# Nanobody against an MSP domain: mutations at the interface

The target is an MSP domain-containing protein from the wheat stem rust fungus, Puccinia graminis f. sp. tritici. The binder is a nanobody, a single antibody domain that reaches its target mainly through three loops, CDR1 to CDR3. Both chains are numbered sequentially from the first residue shown.

Target sequence: MVIPEVDWDGSPEFKATIEELINSGSWGNSQEYHFQNNPSTIEFAAGATVSPGPNPKQISITNKGNQNLEYLMRSQDRSKYLTFKLEPNHQDLIPGDAATVWVRFSEDG

Starting binder sequence: DVQLQASGGGSVQAGGSLRLSCVASQNVYNLNAMGWYRQVPGSQRERVALIILSTIDYAGSVEGRFTISRDNAKNSIYLQMNNLKPEDSAVYYCRARTRRQYWGQGTQVTVSS

Modelled complex:
Amino acid sequence: MVIPEVDWDGSPEFKATIEELINSGSWGNSQEYHFQNNPSTIEFAAGATVSPGPNPKQISITNKGNQNLEYLMRSQDRSKYLTFKLEPNHQDLIPGDAATVWVRFSEDG
Amino acid sequence: DVQLQASGGGSVQAGGSLRLSCVASQNVYNLNAMGWYRQVPGSQRERVALIILSTIDYAGSVEGRFTISRDNAKNSIYLQMNNLKPEDSAVYYCRARTRRQYWGQGTQVTVSS
Repeated sequence: MVIPEVDWDGSPEFKATIEELINSGSWGNSQEYHFQNNPSTIEFAAGATVSPGPNPKQISITNKGNQNLEYLMRSQDRSKYLTFKLEPNHQDLIPGDAATVWVRFSEDG
Repeated sequence: DVQLQASGGGSVQAGGSLRLSCVASQNVYNLNAMGWYRQVPGSQRERVALIILSTIDYAGSVEGRFTISRDNAKNSIYLQMNNLKPEDSAVYYCRARTRRQYWGQGTQVTVSS
């Protein structure tokens, strides 16, 4: 089974909204991480990682923890953004070689 | 795939209220960004109200007058629009993000002075 890639959103209105969100109180204290596909794996608290995906120009974000992982990503050139809630024991695939990543964990299900 | 069906548009006089509904074909509590955008002909679609993860964000022009909400049991999101002004006239679109982006068909809101 092939896990489909998550869509980036390059629209100006989504960019503005995500930038406001990452500067908000809920996300404004979150540490930003700079992922580069070669050679990095970034480990977060609570069992989540960002690593190279199984295919070229692909990033994997994996939640091996027991809480929902909420994440925001910004492309390296800052032109496009995405956000997603990733349940325990799930993986998302993101097109690209680099991204800035913000994470937090949620117990709401 | 997620299919979105928006409804609740119509005509009202300035100062009136409308409630827009957007019903999703799948469970909405797993949607990570959902909300409402609006567009007048010849302009870019603009953000009105978004729920992004657990955070609610409103455009400044509607803050205090519009309220976005979600009903997970009915797989729906809503936009309560109060104290409507003629400049709120637009086609309103609901949007949802999962791994893919989905847009509903628009619903027309017309506010007469």

Nobody has measured binding here; every structure and every outcome below is computed by a structure prediction model.

In the starting design, CDR3 brings a cluster of arginines to acidic residues of the target: binder Arg95 pairs with target Asp9, Arg99 with Asp92 and Arg100 with Asp7, while Arg97 hydrogen-bonds to the backbone of Asp7. CDR2 supplies the greasy part. Its Leu50 and Ile52 lie against target Thr17, with Ile52 also reaching Ile18 and Leu21, and its Leu53 covers Trp27, Glu70, Phe84 and Lys85. In CDR1, Asn32 packs on Phe84 and Lys85 and hydrogen-bonds to the backbone of Lys85. Asp57, at the end of CDR2, sits near target Glu20, which has the same charge.

Each candidate below is compared with the reference, meaning the best design so far. The starting design is the first reference.

## Leu53→Asn and Arg100→Asn

Does a candidate with Leu53→Asn in CDR2 and Arg100→Asn in CDR3 stick better to the target? No, the predicted binding is worse, and the reference stays. Leu53 had packed on target Trp27, Glu70, Phe84 and Lys85, and Arg100 had paired with Asp7. The model places neither new asparagine reliably. A likely reason is that asparagine offers neither leucine's greasy surface nor arginine's charge.

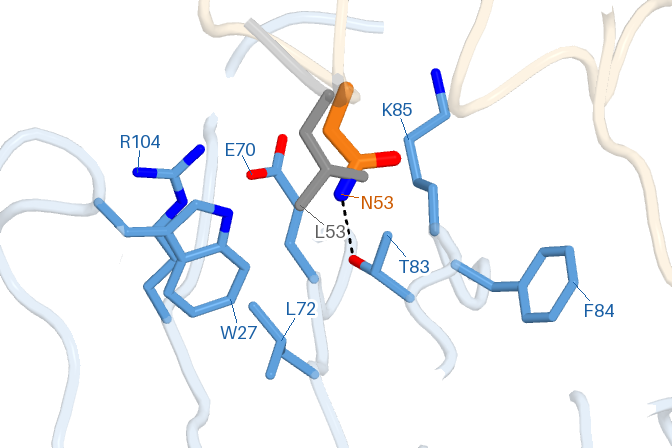
Close-up of Leu53→Asn with target residues including Trp27, Glu70, Phe84 and Lys85; the old side chain is gray, the new one orange and the target blue. These views use one predicted model apiece and draw its polar contacts as dashes; the discussion ignores those that don't recur across predictions.

## Arg97→Asn and Arg99→Ile

Is this pair of CDR3 mutations affinity-enhancing, affinity-reducing or neutral? Affinity-reducing, by prediction, so the reference is unchanged. Arg97 had bonded to the backbone of target Asp7 and packed on Phe14 and Leu82; Arg99 had paired with Asp92 while lying against Pro4, Val6 and Phe84. Neither replacement settles into a dependable position. Losing two positive charges beside an acidic surface probably hurts, though the pair cannot show which loss matters more.

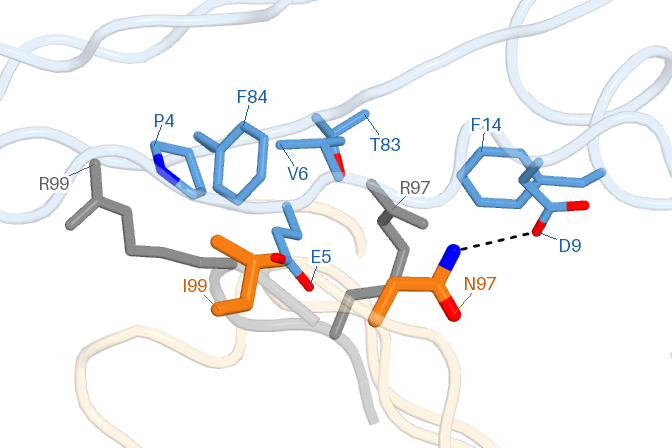
Close-up of Arg99→Ile and Arg97→Asn with target residues including Pro4, Val6, Phe14 and Phe84.

## Ile52→Phe and Arg100→His

True or false: relative to the reference, Ile52→Phe in CDR2 with Arg100→His in CDR3 favors binding? False; the model expects it to disfavor binding, and the reference stands. Ile52 had nestled against target Thr17, Ile18 and Leu21, and Arg100 had paired with Asp7. Neither new side chain is placed with confidence. Phenylalanine may simply be too bulky for the spot isoleucine filled, but the histidine change clouds the verdict.

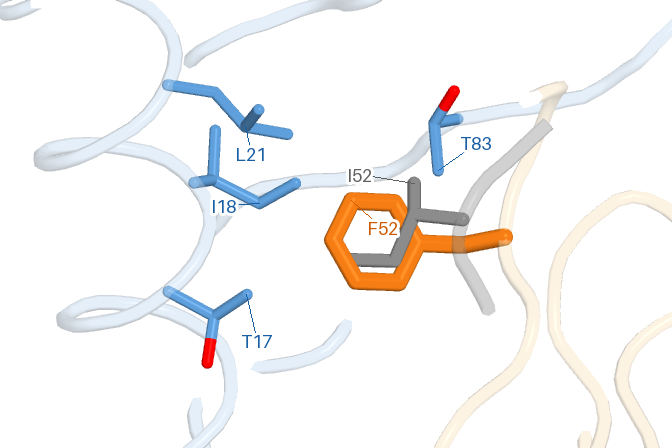
Close-up of Ile52→Phe with target Thr17, Ile18, Leu21 and Thr83.

## Leu31→Phe, Leu50→Val, Thr55→Val and Gln101→Ser

Does the binder bind better or worse with these four mutations, one in CDR1, two in CDR2 and one in CDR3? Better, and by a large predicted margin: all four are carried into a new reference. Position 31 has no steady target contact before or after. Val50 still packs on target Thr17. Residue 55 moves from Leu21 to Ser26 and Trp27, and residue 101 trades its bond to the Trp8 backbone for one to Asp9. Elsewhere, binder Tyr37 gains a hydrogen bond to Thr17 and Arg95 one to Ser11. Valine's greasy surface plausibly suits Trp27 better than threonine's, but the four mutations share the credit.

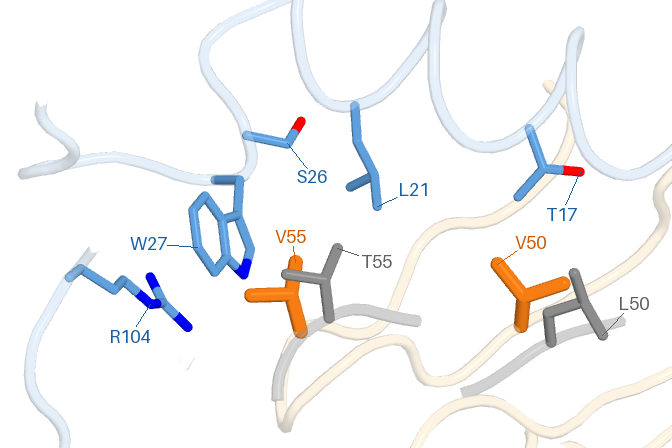
Close-up of Thr55→Val and Leu50→Val with target residues including Thr17, Leu21, Ser26 and Trp27.

## Asn32→Phe and Arg99→Asp

Does swapping CDR1 Asn32 for phenylalanine and CDR3 Arg99 for aspartate make the binder hold on better? No, predicted binding becomes far worse, and the reference is kept. Phe32 packs on target Thr83, Phe84 and Lys85, but the side chain's bond to the Lys85 backbone is gone. Asp99 keeps only a backbone-to-backbone bond with Asp7, losing the salt bridge to Asp92 and the packing on Pro4, Val6 and Phe84. The reversed charge near Asp92 is a plausible culprit.

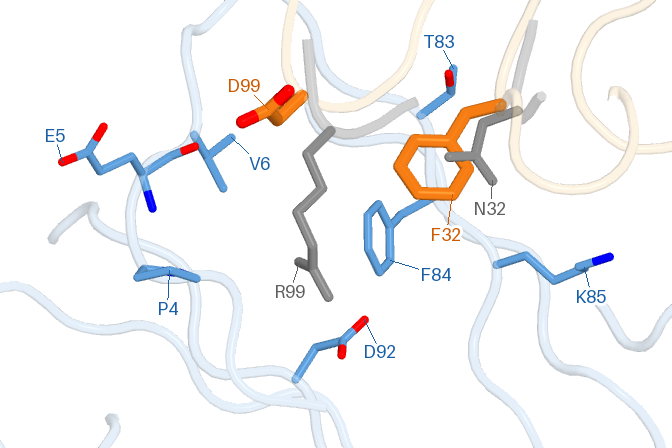
Close-up of Arg99→Asp and Asn32→Phe with target residues including Pro4, Thr83, Phe84 and Asp92.

## Asn30→Asp, Ala33→Glu, Met34→Ile and Val55→Thr

How should this candidate, with three CDR1 mutations and one in CDR2, be classified: affinity-enhancing, affinity-reducing or neutral? Strongly affinity-reducing, according to the model; the reference remains. Positions 30 and 34 make no steady contact in either version, and residue 33 only grazes target Phe14. Thr55 gives up Ser26 and Trp27 for a hydrogen bond to Arg104. Val50 loses Thr17, and Arg95 loses Ser11. One possible reason is that Glu33 puts a charge beside greasy Phe14, where it finds no partner.

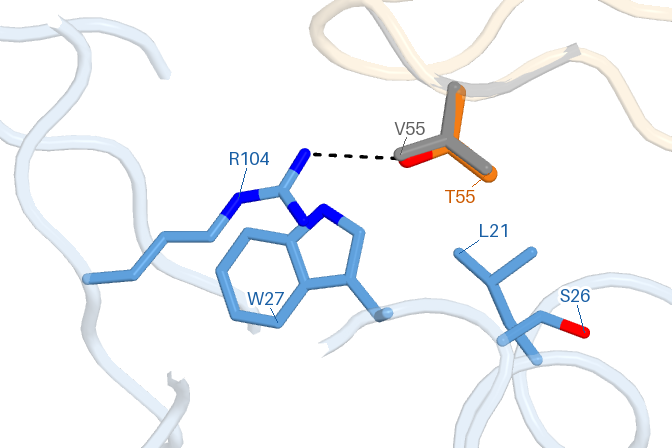
Close-up of Val55→Thr with target Leu21, Ser26, Trp27 and Arg104.

## Ala33→Glu, Met34→Ile, Val50→Leu and Val55→Thr

True or false: this set, with two mutations in CDR1 and two in CDR2, favors binding over the reference? False; it is predicted to disfavor binding strongly, and nothing is carried forward. Glu33 now packs on target Phe14, while Leu50 has only slight contact with Thr17. Thr55 again exchanges Ser26 and Trp27 for Arg104, and Arg95 again loses Ser11. Trading valine's greasy contact for a polar one may cost more than it returns, although Glu33 is present here too.

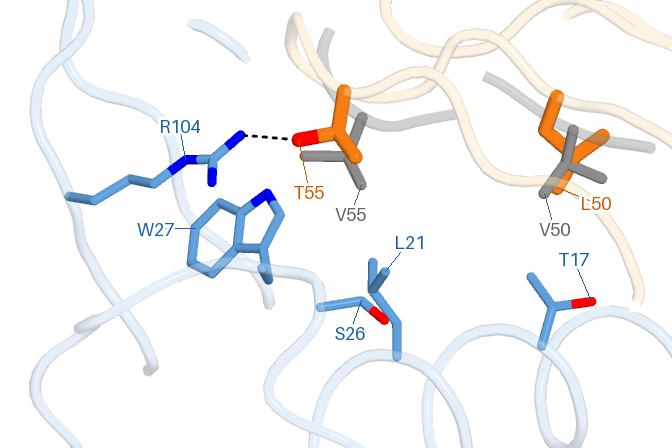
Close-up of Val55→Thr and Val50→Leu with target residues including Thr17, Ser26, Trp27 and Arg104.

## Val50→Glu and Arg100→Lys

Would the binder bind better or worse after Val50→Glu in CDR2 and Arg100→Lys in CDR3? Much worse, apparently, in the model's ranking, so the reference holds. Val50 had packed on target Thr17 and Arg100 on Asp7; neither replacement has a trustworthy position. Lysine keeps the positive charge, so the charge placed where compact, greasy valine sat is the more obvious suspect, but the pair does not isolate it.

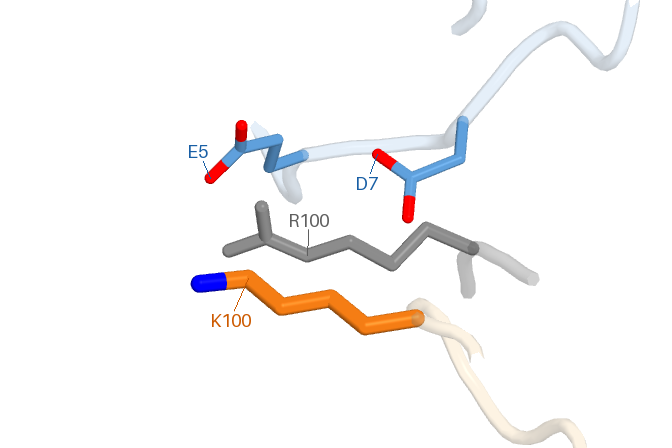
Close-up of Arg100→Lys with target Glu5 and Asp7.

## Phe31→Leu, Ala33→Glu, Met34→Ile and Val55→Thr

Does this candidate, which restores the starting leucine at position 31 and changes two more CDR1 residues and one in CDR2, stick better? No, binding is predicted to be far worse, and the reference keeps its place. Residue 31 still touches nothing steadily. Thr55 holds on to target Trp27 and bonds to Arg104 but leaves Ser26, while Val50 loses Thr17 and Arg95 loses Ser11. The unpartnered charge of Glu33 near Phe14 remains a reasonable explanation, not a proven one.

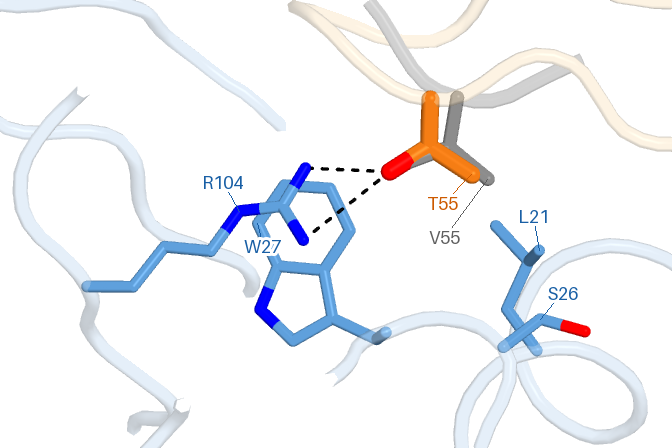
Close-up of Val55→Thr with target Leu21, Ser26, Trp27 and Arg104.

## Arg97→Gln and Ser101→Asn

Is this CDR3 pair affinity-enhancing, affinity-reducing or neutral? Affinity-reducing, and heavily so by prediction; the reference does not change. Gln97 bonds to target Thr83 but gives up the Asp7 backbone and Leu82. Asn101 packs on Asp9 without the hydrogen bond that Ser101 made, and Arg95 loses its bond to Ser11. Removing arginine's positive charge from this acidic neighborhood probably contributes.

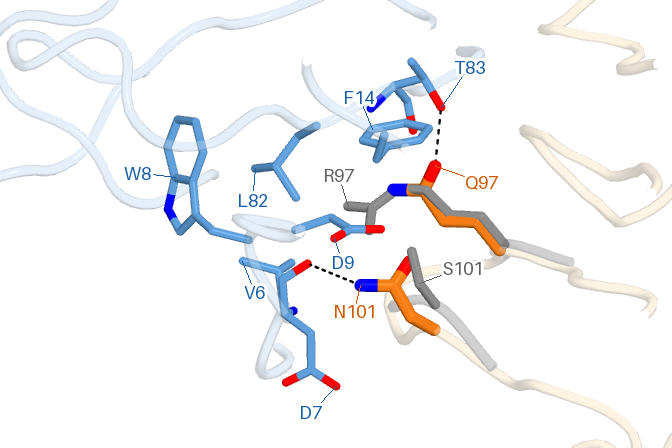
Close-up of Arg97→Gln and Ser101→Asn with target residues including Asp7, Asp9, Leu82 and Thr83.

## Asn32→Tyr and Ile52→Leu

True or false: Asn32→Tyr in CDR1 plus Ile52→Leu in CDR2 favors binding to the target? False; the model expects a large loss, and the reference stays. Tyr32 packs on target Phe84 and Lys85 but lacks asparagine's bond to the Lys85 backbone. Leu52 drops Thr17 yet adds Ile18 and Leu72 while keeping Leu21 and Thr83. The lost polar contact at position 32 may matter, but these contacts do not fully explain so large a drop.

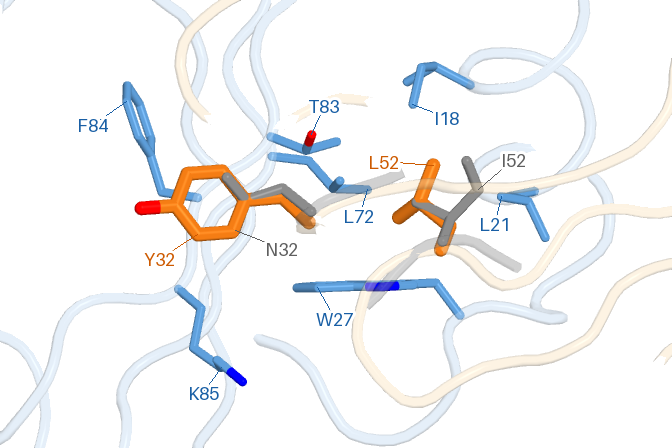
Close-up of Ile52→Leu and Asn32→Tyr with target residues including Ile18, Leu72, Phe84 and Lys85.

## Ile52→Val and Asp57→Asn

Does the binder bind better or worse after these two CDR2 mutations? Better, the model predicts, and both enter the new reference. Val52 keeps target Leu21 and Thr83 but lets go of Thr17. Asn57 packs on Leu21 and hydrogen-bonds to Ser26, where Asp57 had faced the like charge of Glu20. Binder Arg47 also packs on Glu20. Relief of that repulsion is a sensible reading, though the valine change could share in the gain.

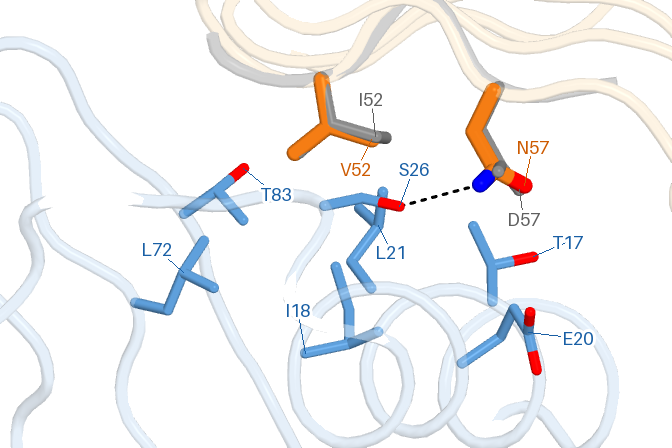
Close-up of Ile52→Val and Asp57→Asn with target residues including Thr17, Glu20, Leu21 and Ser26.

## Asn32→Thr and Thr98→Phe

Does the binder hold the target better with Asn32→Thr in CDR1 and Thr98→Phe in CDR3? Yes, predicted binding improves, and both mutations join the reference. Thr32 hydrogen-bonds to target Thr83, including its backbone, and packs on Thr83, Phe84 and Lys85. Phe98 packs on Pro4, where Thr98 had only grazed Thr83 and Phe84. Nearby, Arg97 gains the Thr83 backbone, Arg99 gains Ile3 and Arg100 gains Pro4. Some contacts go, including Leu53 on Phe84. A greasy ring against proline is a likely help, but the two mutations are not separated.

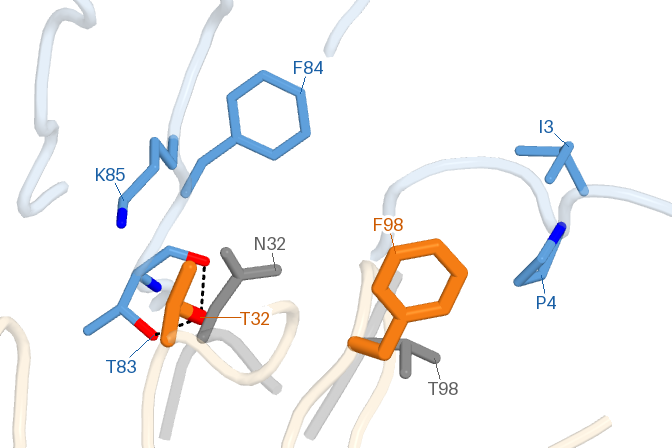
Close-up of Asn32→Thr and Thr98→Phe with target residues including Ile3, Pro4, Thr83 and Phe84.

## Leu53→Val, Arg95→Gln, Arg97→Asn and Ser101→Ile

How does this candidate classify, with one mutation in CDR2 and three in CDR3: affinity-enhancing, affinity-reducing or neutral? Strongly affinity-reducing, by prediction, leaving the reference as it was. The whole binder shifts on the target. Val53 loses Glu70, Thr83 and Arg104, and Gln95 makes no steady contact where Arg95 had held Asp9 and Ser11. Asn97 loses Asp7, and Ile101 loses Asp9. Two fewer positive charges facing an acidic patch could well loosen this pose.

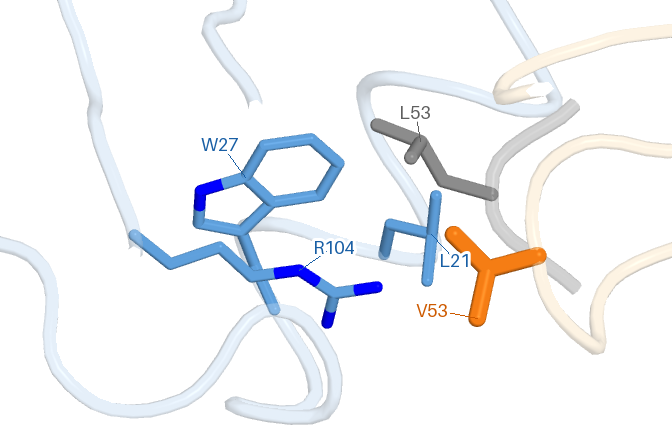
Close-up of Leu53→Val, the old binder laid onto the new pose, with target Leu21, Trp27 and Arg104.

## Thr32→His and Leu53→Trp

True or false: Thr32→His in CDR1 with Leu53→Trp in CDR2 favors binding? False; it is predicted to disfavor binding strongly, and the reference survives. His32 packs only on target Phe84, without threonine's bonds to Thr83. Trp53 packs on Trp27, Glu70, Phe84 and Lys85 and bonds to Thr83, but the bond from residue 53's backbone to Arg104 disappears. Because Trp53 is well engaged, the lost polar contacts at position 32 look more suspect, without being proven responsible.

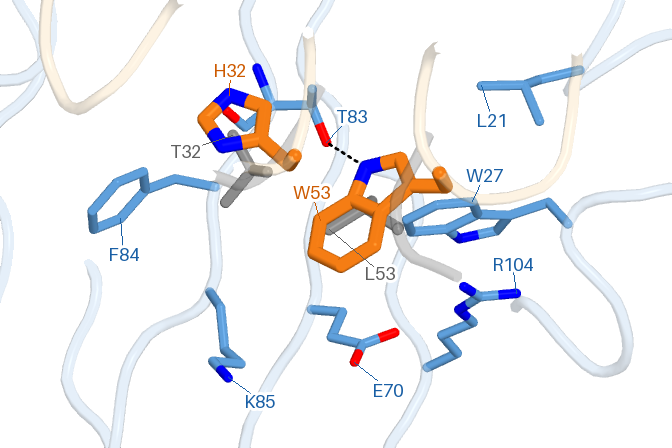
Close-up of Leu53→Trp and Thr32→His with target residues including Trp27, Glu70, Thr83 and Phe84.

## Thr32→Tyr, Phe98→Asp, Arg100→Thr and Ser101→Asp

Would the binder bind better or worse with this CDR1 mutation and three in CDR3? Far worse, in the model's estimate, so the reference is retained. The pose moves again. Tyr32 packs on target Phe14, Thr83 and Phe84 but loses the bonds to Thr83. Asp98 leaves Pro4, while Thr100 and Asp101 have no steady contacts, giving up Pro4, Glu5, Asp7 and Asp9 between them. Adding two negative charges and removing a positive one near target acids is a probable cause.

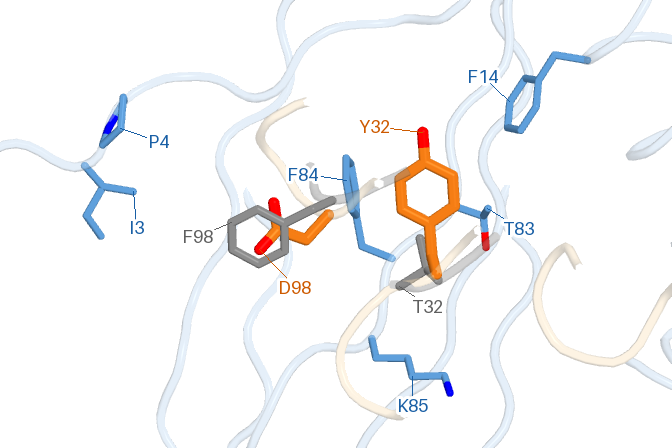
Close-up of Thr32→Tyr and Phe98→Asp with target residues including Pro4, Phe14, Thr83 and Phe84.

## The final design

The best design overall is the reference formed by Asn32→Thr and Thr98→Phe on top of the earlier accepted mutations. It is predicted to bind far better than the starting design, from which it differs at positions 31, 32, 50, 52, 55, 57, 98 and 101.

Final binder sequence: DVQLQASGGGSVQAGGSLRLSCVASQNVYNFTAMGWYRQVPGSQRERVAVIVLSVINYAGSVEGRFTISRDNAKNSIYLQMNNLKPEDSAVYYCRARFRRSYWGQGTQVTVSS

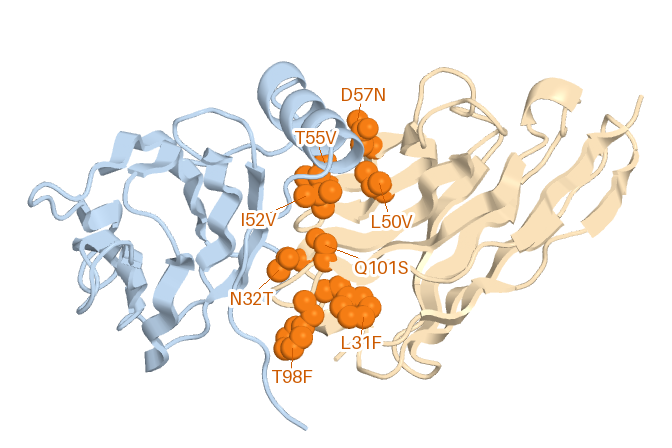
The whole final complex, with the target pale blue, the binder pale orange and the side chains that differ from the start shown as orange spheres.

## What this target wants from a binder

The predictions favor keeping the CDR3 arginines at positions 95, 97, 99 and 100, which meet target Asp7, Asp9 and Asp92 and neighboring backbone. Every candidate that replaces one ranks lower, even with lysine at 100, though always alongside another mutation. Beside them, a small serine at 101 can bond to Asp9; asparagine, isoleucine and aspartate there all appear in weaker candidates. Position 98 favors phenylalanine against Pro4 and gives no encouragement to aspartate.

CDR2 calls for fitted greasy side chains. Valine at 50, 52 and 55 and leucine at 53 serve the surface around Thr17, Leu21 and Trp27. Larger or polar replacements fare worse in the combinations tried, and so does valine at 53. At 57, neutral asparagine seems preferable to aspartate near Glu20.

In CDR1, position 32 favors a small polar residue that can hydrogen-bond around Thr83 and Lys85: threonine is in the best design, while phenylalanine, tyrosine and histidine appear only in weaker ones. Alanine at 33 is the safer choice beside Phe14, since glutamate there accompanies a large predicted loss each time. Above all, avoid adding negative charge to a binder facing this acidic surface. Since nearly every lesson comes from mutations made together, each is best treated as a lead to test one change at a time.